The target is the AraC effector-binding domain-containing protein from Donghicola, or possibly one domain of it.

Target sequence: MSDVTITEKPAMTLVGMHHRGPYPEMGGVYQKVAGIISEQGLWPQIQGAIGAAWDNPDLVAAADLRSFAGFHVADDFDAPEGLDLLHLQGGEHAELLHIGPYEGLRSVYGYLMGDWFPKSGRQHADAPTYEVYLNDPTTTAPADLKTLICAPLAA

Starting minibinder, 66 residues: DEEDEEEDLYELRMMKVLFMFYAYRHGFSKEAVERIMKTFERYLESGETDDVYEDARKEYEKAKKQ

Computed backbone of the complex, before any changes:
Amino acid sequence: MSDVTITEKPAMTLVGMHHRGPYPEMGGVYQKVAGIISEQGLWPQIQGAIGAAWDNPDLVAAADLRSFAGFHVADDFDAPEGLDLLHLQGGEHAELLHIGPYEGLRSVYGYLMGDWFPKSGRQHADAPTYEVYLNDPTTTAPADLKTLICAPLAA
Amino acid sequence: DEEDEEEDLYELRMMKVLFMFYAYRHGFSKEAVERIMKTFERYLESGETDDVYEDARKEYEKAKKQ
């Protein structure tokens, strides 16, 4: 597990679908989003996968968890029917790089939210925490996968 | 239990979606991508996750040579 760093991040636009329910169900939501992108021939306009989550699963019942299964697009992207846009604010974020299989992400979130934030003197902004899938699993062994967890900080 | 089963399937579904994204980004045909996706669908149906990465990568390499 790498150290938490604080970085200035640009604003971003995601295309995808909102989800209410257990976070593992986002895999199925991503499949639906990917289906629409495929049908519309939009993959050349996708810059990467970014999933967002608003709620701490230790504090909110699983059925009420809010998430967004998203892909990064240009700010002027015109979303097709069936998909929504989500705008992520720029500004300071706490970042934590996870190296390893995606099943390890839950522990990374747990450390960030349950250990780092309480000791940091910083507060989470009223905006989702998001995960950026950084490298290509078609050419990267699971032990070398990189996922960046980004939590927006309140001013 | 059901919650553990959903967590196990999350990684497989995310891997499937990311293979789809990267295959299309690398210029694979719809037919080639569908063959790669069938590999993931077999594992999703069976509930087994062992060797899915190796099988999917093998199918990806076959499609790349098309």

All structures and binding changes are computed rather than measured, reflecting how a model judges each variant's interface.

Round 1 makes two mutations in binder helix 1, L18->F and Y24->E. L18 rests against the target's Y102, Y133 and P137, and Y24 against its W43. The pair brings a large predicted loss. F18 trades target Y102 for A49, E24 stays on W43, and the binder's F19 leaves target P137 and T138. A bulkier ring may displace its neighbor, and glutamate may cover tryptophan poorly, but the two effects cannot be separated.

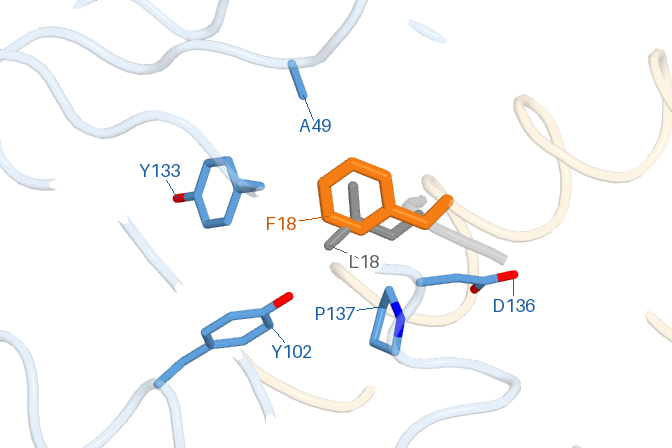
L18->F among target A49, Y102, Y133 and P137, with the old side chain gray, the new one orange and target residues blue. The close-ups each come from a single predicted structure, whose polar contacts are dashed; only those that persist from model to model count as bonds in the text.

Round 2 returns to the starting design with F19->M and Y22->F. F19 lies on the target loop at P137 and T138, and Y22 at D136 and P137. This variant is predicted to bind more weakly. Both new residues keep those partners and F22 adds target N135, so the local contacts do not explain the loss or show which mutation causes it.

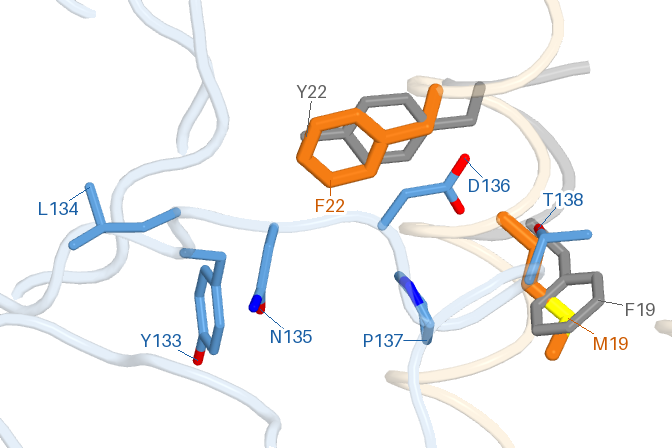
F19->M and Y22->F beside target N135, D136, P137 and T138.

Round 3 combines E11->F with F19->L. E11 touches target Y102 and E103, hydrogen bonding to the E103 backbone while sitting near its negative charge; F19 covers target P137 and T138. The predicted loss is large. Neither new side chain can be placed reliably, which leaves no structural basis for an explanation.

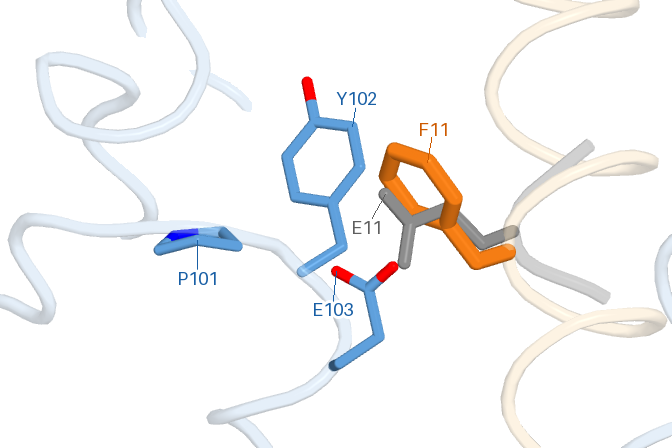
E11->F near target P101, Y102 and E103.

Round 4 reverses a charge with E7->K, at a position that only grazes the target's P24 and R106. Predicted binding is essentially unchanged, and the starting design remains the running best. K7 brings a positive charge near R106, apparently at little cost, perhaps because a flexible side chain at the rim can move aside.

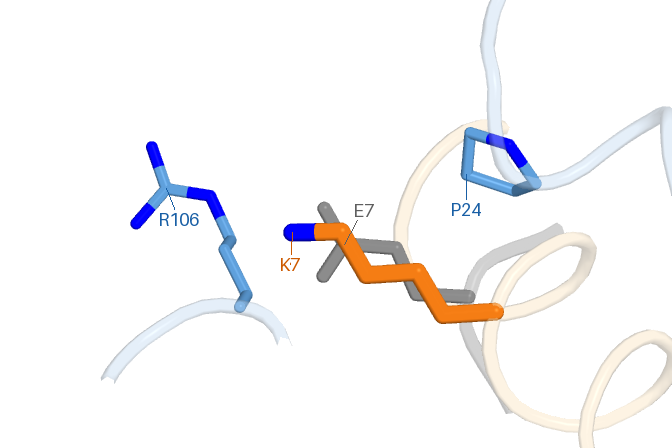
E7->K with target P24 and R106.

Round 5 removes a hydroxyl with Y10->F. The tyrosine sits against target P24, M26 and G27 and hydrogen bonds to target E131 and Y133. The result is a large predicted gain, and this variant becomes the running best. F10 retains P24 and G27 but gives up M26 and the hydrogen bonds. Elsewhere, binder M14 reaches target Y102 and binder R57 reaches target T138. Burying a hydroxyl means stripping away its water, and the hydrogen bonds may not have repaid that cost. Removing it may also let the helix settle more comfortably.

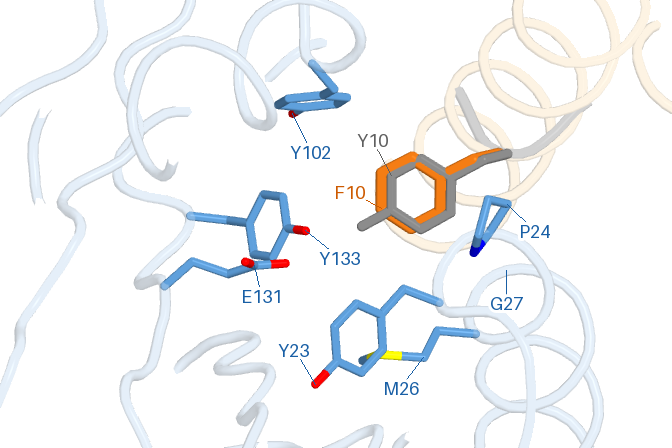
Y10->F among target P24, M26, G27, E131 and Y133.

Round 6 adds E11->W to the F10 design, where E11 contacts target P101 and Y102 and bonds to the backbone of E103. The variant is predicted to bind much more weakly. W11 spreads over target Y102, E103, L105 and Y133, while the recently gained contacts of binder M14 and R57 disappear and binder E6 leaves target P24. The large indole probably makes room for itself at the expense of the surrounding fit.

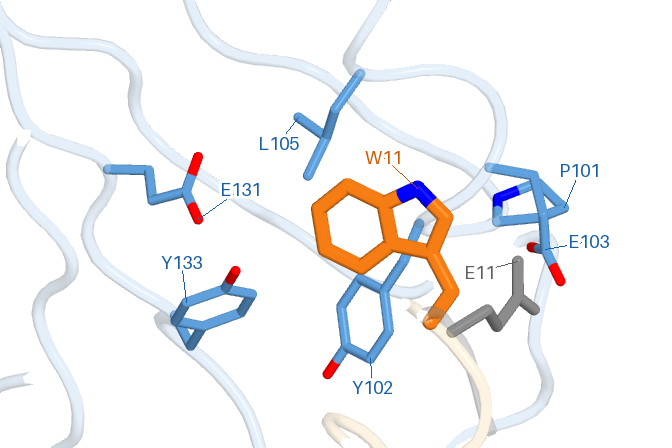
E11->W beside target Y102, E103, L105 and Y133.

In round 7, R13->E replaces an arginine lying along the target's G27 and Q31. The prediction hardly moves, and R13 is retained. E13 still meets G27, hydrogen bonds to the backbone of target G28, and uses its own backbone to bond to Q31. Either charge seems acceptable beside this uncharged stretch of target helix.

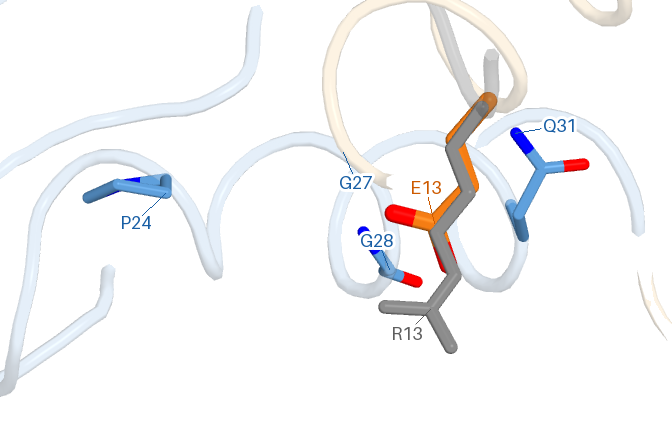
R13->E along target G27, G28 and Q31.

Round 8 tries L18->H on the leucine nestled against target Y102, Y133 and P137. A large predicted loss follows. H18 has the same partners, although a hydrogen bond from binder K16 to target Q31 is lost. With the neighbors unchanged, the likely problem is that a flat, polar imidazole suits these tyrosine and proline rings less well than a branched hydrocarbon does.

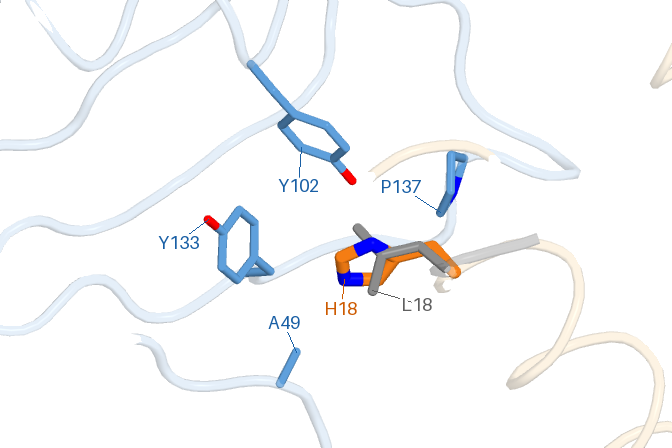
L18->H among target Y102, Y133 and P137.

Round 9 makes L18->D, again replacing the leucine on target Y102, Y133 and P137. Binding is predicted to be much weaker. D18 keeps these neighbors and even hydrogen bonds to Y102, but binder M15 leaves target P137 and binder V17 leaves target Q31. The new bond probably cannot offset burying a charge. Together with the histidine result and, less directly, the phenylalanine one, this suggests a site suited to leucine's shape and nonpolar surface.

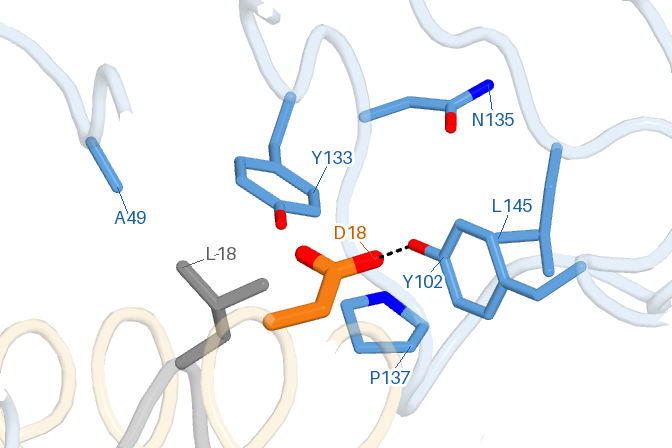
L18->D with target Y102, Y133, N135 and P137.

Round 10 applies D8->R to an aspartate near the target's similarly charged E103. There is no appreciable predicted change, so D8 stays. R8 only brushes E103 and forms no salt bridge. The original repulsion is probably minor, as is common for charges screened by water.

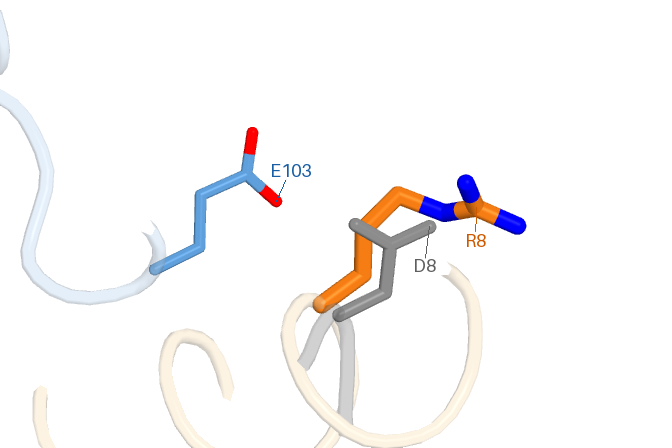
D8->R near target E103.

Round 11 introduces H26->L in helix 1, where the histidine hydrogen bonds to target D136 in the running best. This produces a large predicted loss. L26 finds no lasting partner on the target, and binder F19 loses target P137, although other contacts appear along the helix. Leucine cannot donate a hydrogen bond to aspartate, so the binder's hold on this loop may loosen.

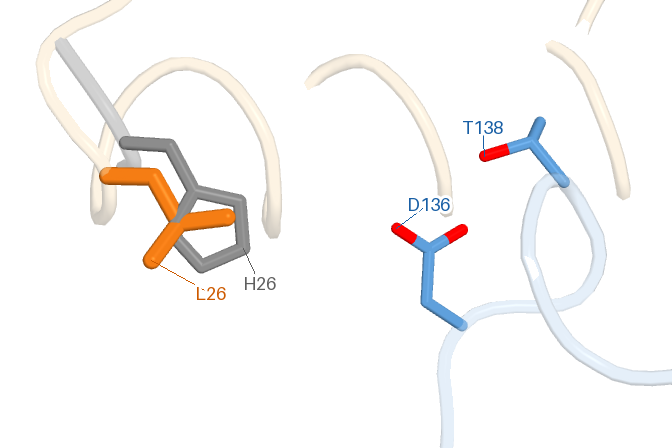
H26->L beside target D136 and T138.

Round 12 makes E3->I near the binder's N terminus, where the glutamate has only glancing contact with target R106. Predicted binding stays level, and the mutation is not carried forward. I3 is just as marginal, suggesting that it sits too far out to bury useful hydrophobic surface.

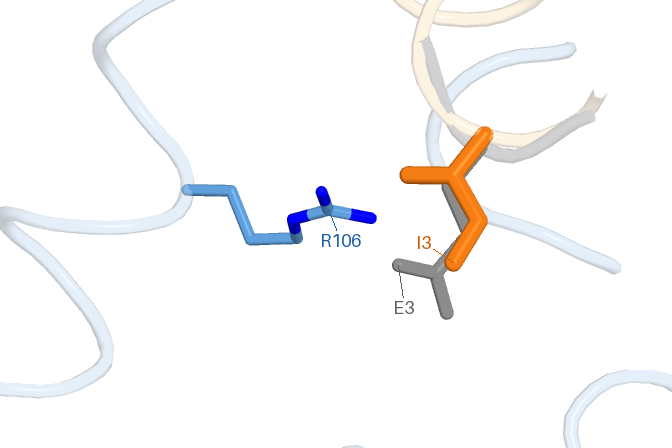
E3->I near target R106.

Round 13 moves to binder helix 3 with Y53->H. The tyrosine lies across target T140, A141 and P142 and hydrogen bonds to the backbones of T140 and A141. The design is predicted to bind far more weakly. H53 retains only P142, and in helix 1, L18 loses target Y102 and E11 loses its bond to the target's E103 backbone. The shorter ring likely covers the loop less well, with consequences for how the whole binder sits.

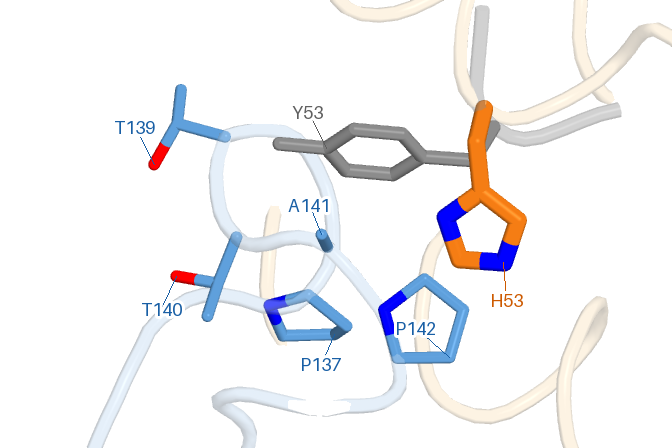
Y53->H alongside target T140, A141 and P142.

Round 14 shortens two side chains with E7->D and E11->A. In the running best, which still carries only Y10->F, E7 forms a salt bridge with target R106, while E11 touches target P101 and Y102 and bonds to the E103 backbone. The variant is predicted to bind more tightly, and both mutations join the running best. D7 preserves the salt bridge, and binder E3 and E6 now also engage R106. A11 fits against Y102 and E103 without the hydrogen bond. Alanine may help by being small, helix-friendly and uncharged beside E103, consistent with the predicted losses for variants with aromatics here. Neither mutation is tested alone, however, so the credit belongs to the pair.

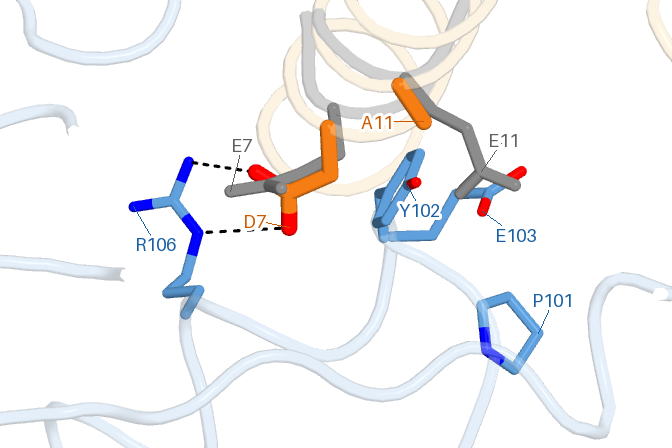
E7->D and E11->A with target P101, Y102, E103 and R106.

Round 15 puts Y24->E and Y53->H into this new background. Y24 leans on target W43; Y53 spans target T140 to P142 and bonds to the T140 backbone. Together they give a large predicted loss. E24 touches target W43 and P44. H53 bonds to the target backbone at P137 and T140, but its packing narrows to P142, and binder R57 lets go of target T138. Given round 13, the histidine could account for the loss, leaving the effect of E24 unresolved.

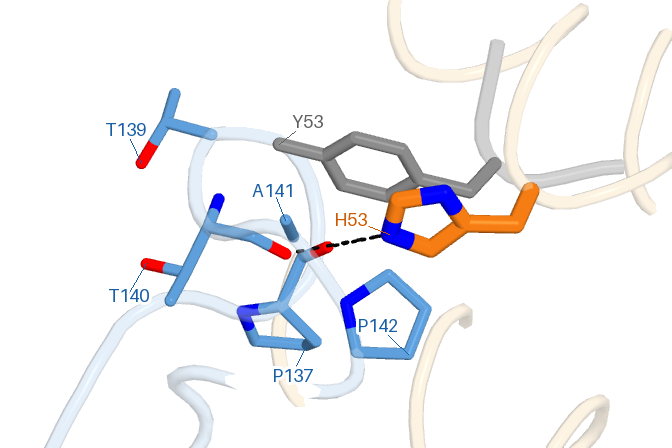
Y53->H near target P137, T140 and P142.

Round 16 pairs M15->Y with Y60->E. M15 contacts target Y102 and P137, and Y60, on helix 3, rests on target T138. Much weaker binding is predicted. Y15 keeps the methionine's partners and adds target L145, whereas E60 scarcely reaches T138 and binder R57 no longer lies against it. Uncovering T138 is a plausible cause, but so is crowding from a rigid ring at position 15.

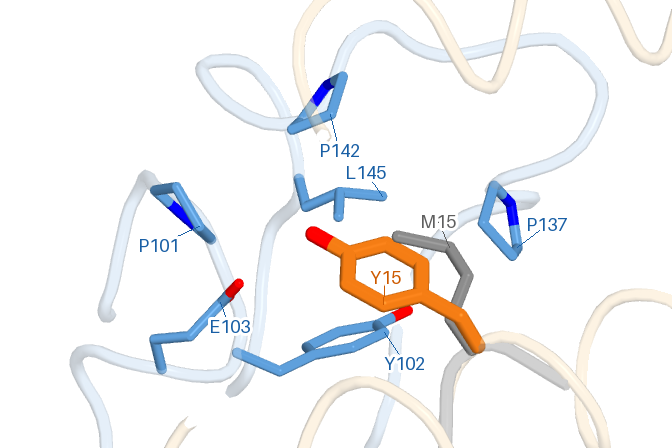
M15->Y among target Y102, P137 and L145.

Round 17 tests Y22->R with Y53->H. Y22 sits on target D136 and P137, and Y53 on T140 to P142 of the same loop. The outcome is a large predicted loss. R22 contacts target D136 and T138, giving up P137 without gaining a salt bridge, and binder M15 also loses P137. H53 again bonds to the loop backbone while resting only on P142. Polar contacts seem a poor substitute for tyrosine's broad packing here, though the share due to R22 is unknown.

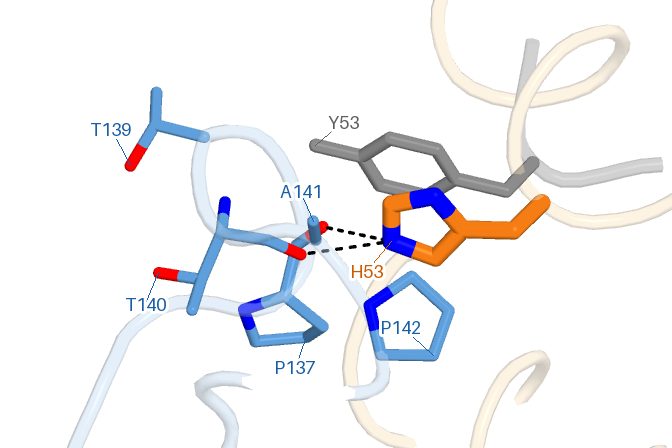
Y53->H with target P137, T139, T140, A141 and P142.

Round 18 makes F10->W, enlarging the ring that lies on target P24 and G27. This variant is predicted to bind more weakly. W10 keeps P24, leaves G27 and extends to target M26, Y102 and L105. Meanwhile, binder E6 loses its salt bridge to target R106, and binder M15 loses target P137. Tryptophan and tyrosine both add size and a polar group relative to phenylalanine, and either feature may disturb the fit.

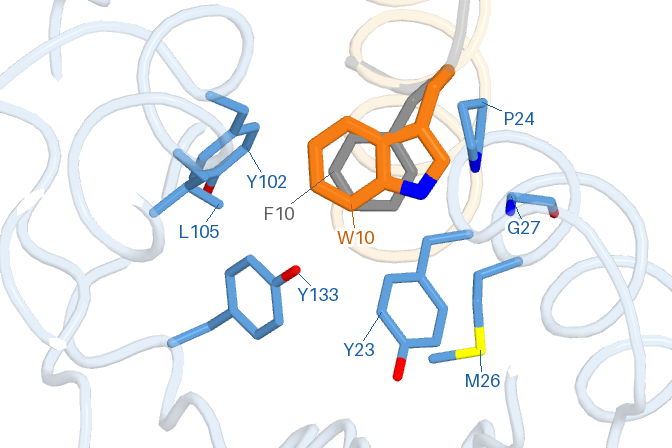
F10->W among target P24, M26, G27, Y102 and L105.

The best design overall comes from round 14. It carries E7->D, Y10->F and E11->A, has a confidently modelled interface, and is predicted to bind much more tightly than the starting design.

Final sequence: DEEDEEDDLFALRMMKVLFMFYAYRHGFSKEAVERIMKTFERYLESGETDDVYEDARKEYEKAKKQ

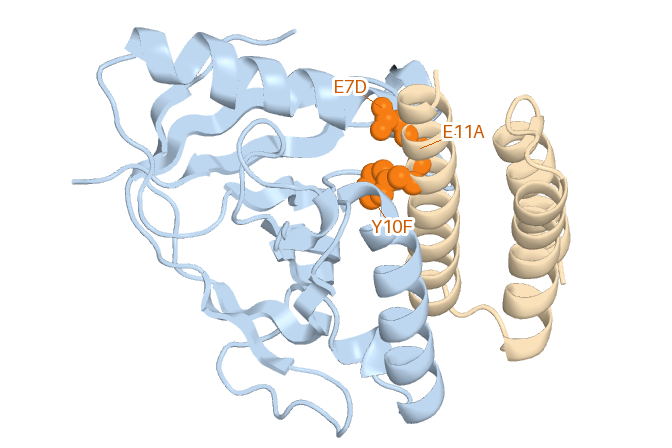
The final complex, with the target pale blue, the binder pale orange and the mutated side chains D7, F10 and A11 as orange spheres.

The predictions favor a largely nonpolar face on binder helix 1, with closely matched side-chain sizes. The strongest evidence is for phenylalanine at position 10, against target P24 and G27, and leucine at 18, against target Y102, Y133 and P137. Alanine at 11 and aspartate at 7 are favored as a pair, with binder E3, E6 and D7 all forming salt bridges to target R106. Binder M14 and V17 extend the nonpolar face over target Y30, and M20 and F21 over target W43, but these positions are untested.

The predictions also favor aromatic cover for the target loop from D136 to P142, most clearly tyrosine at binder position 53. Support for binder M15, F19, Y22 and Y60 on that loop, and for Y24 on target W43, comes only from double mutations. Histidine is preferred to leucine at 26, although its bond to target D136 is not among the final model's contacts.

Individual changes at binder positions 3, 7, 8 and 13 make little predicted difference in the backgrounds tested. The choices to avoid are tyrosine or tryptophan at 10, bulky rings at 11, polar or charged residues at 18, leucine at 26 and histidine at 53. At this interface, a well-fitting nonpolar side chain generally appears to do more for predicted binding than an added hydrogen bond.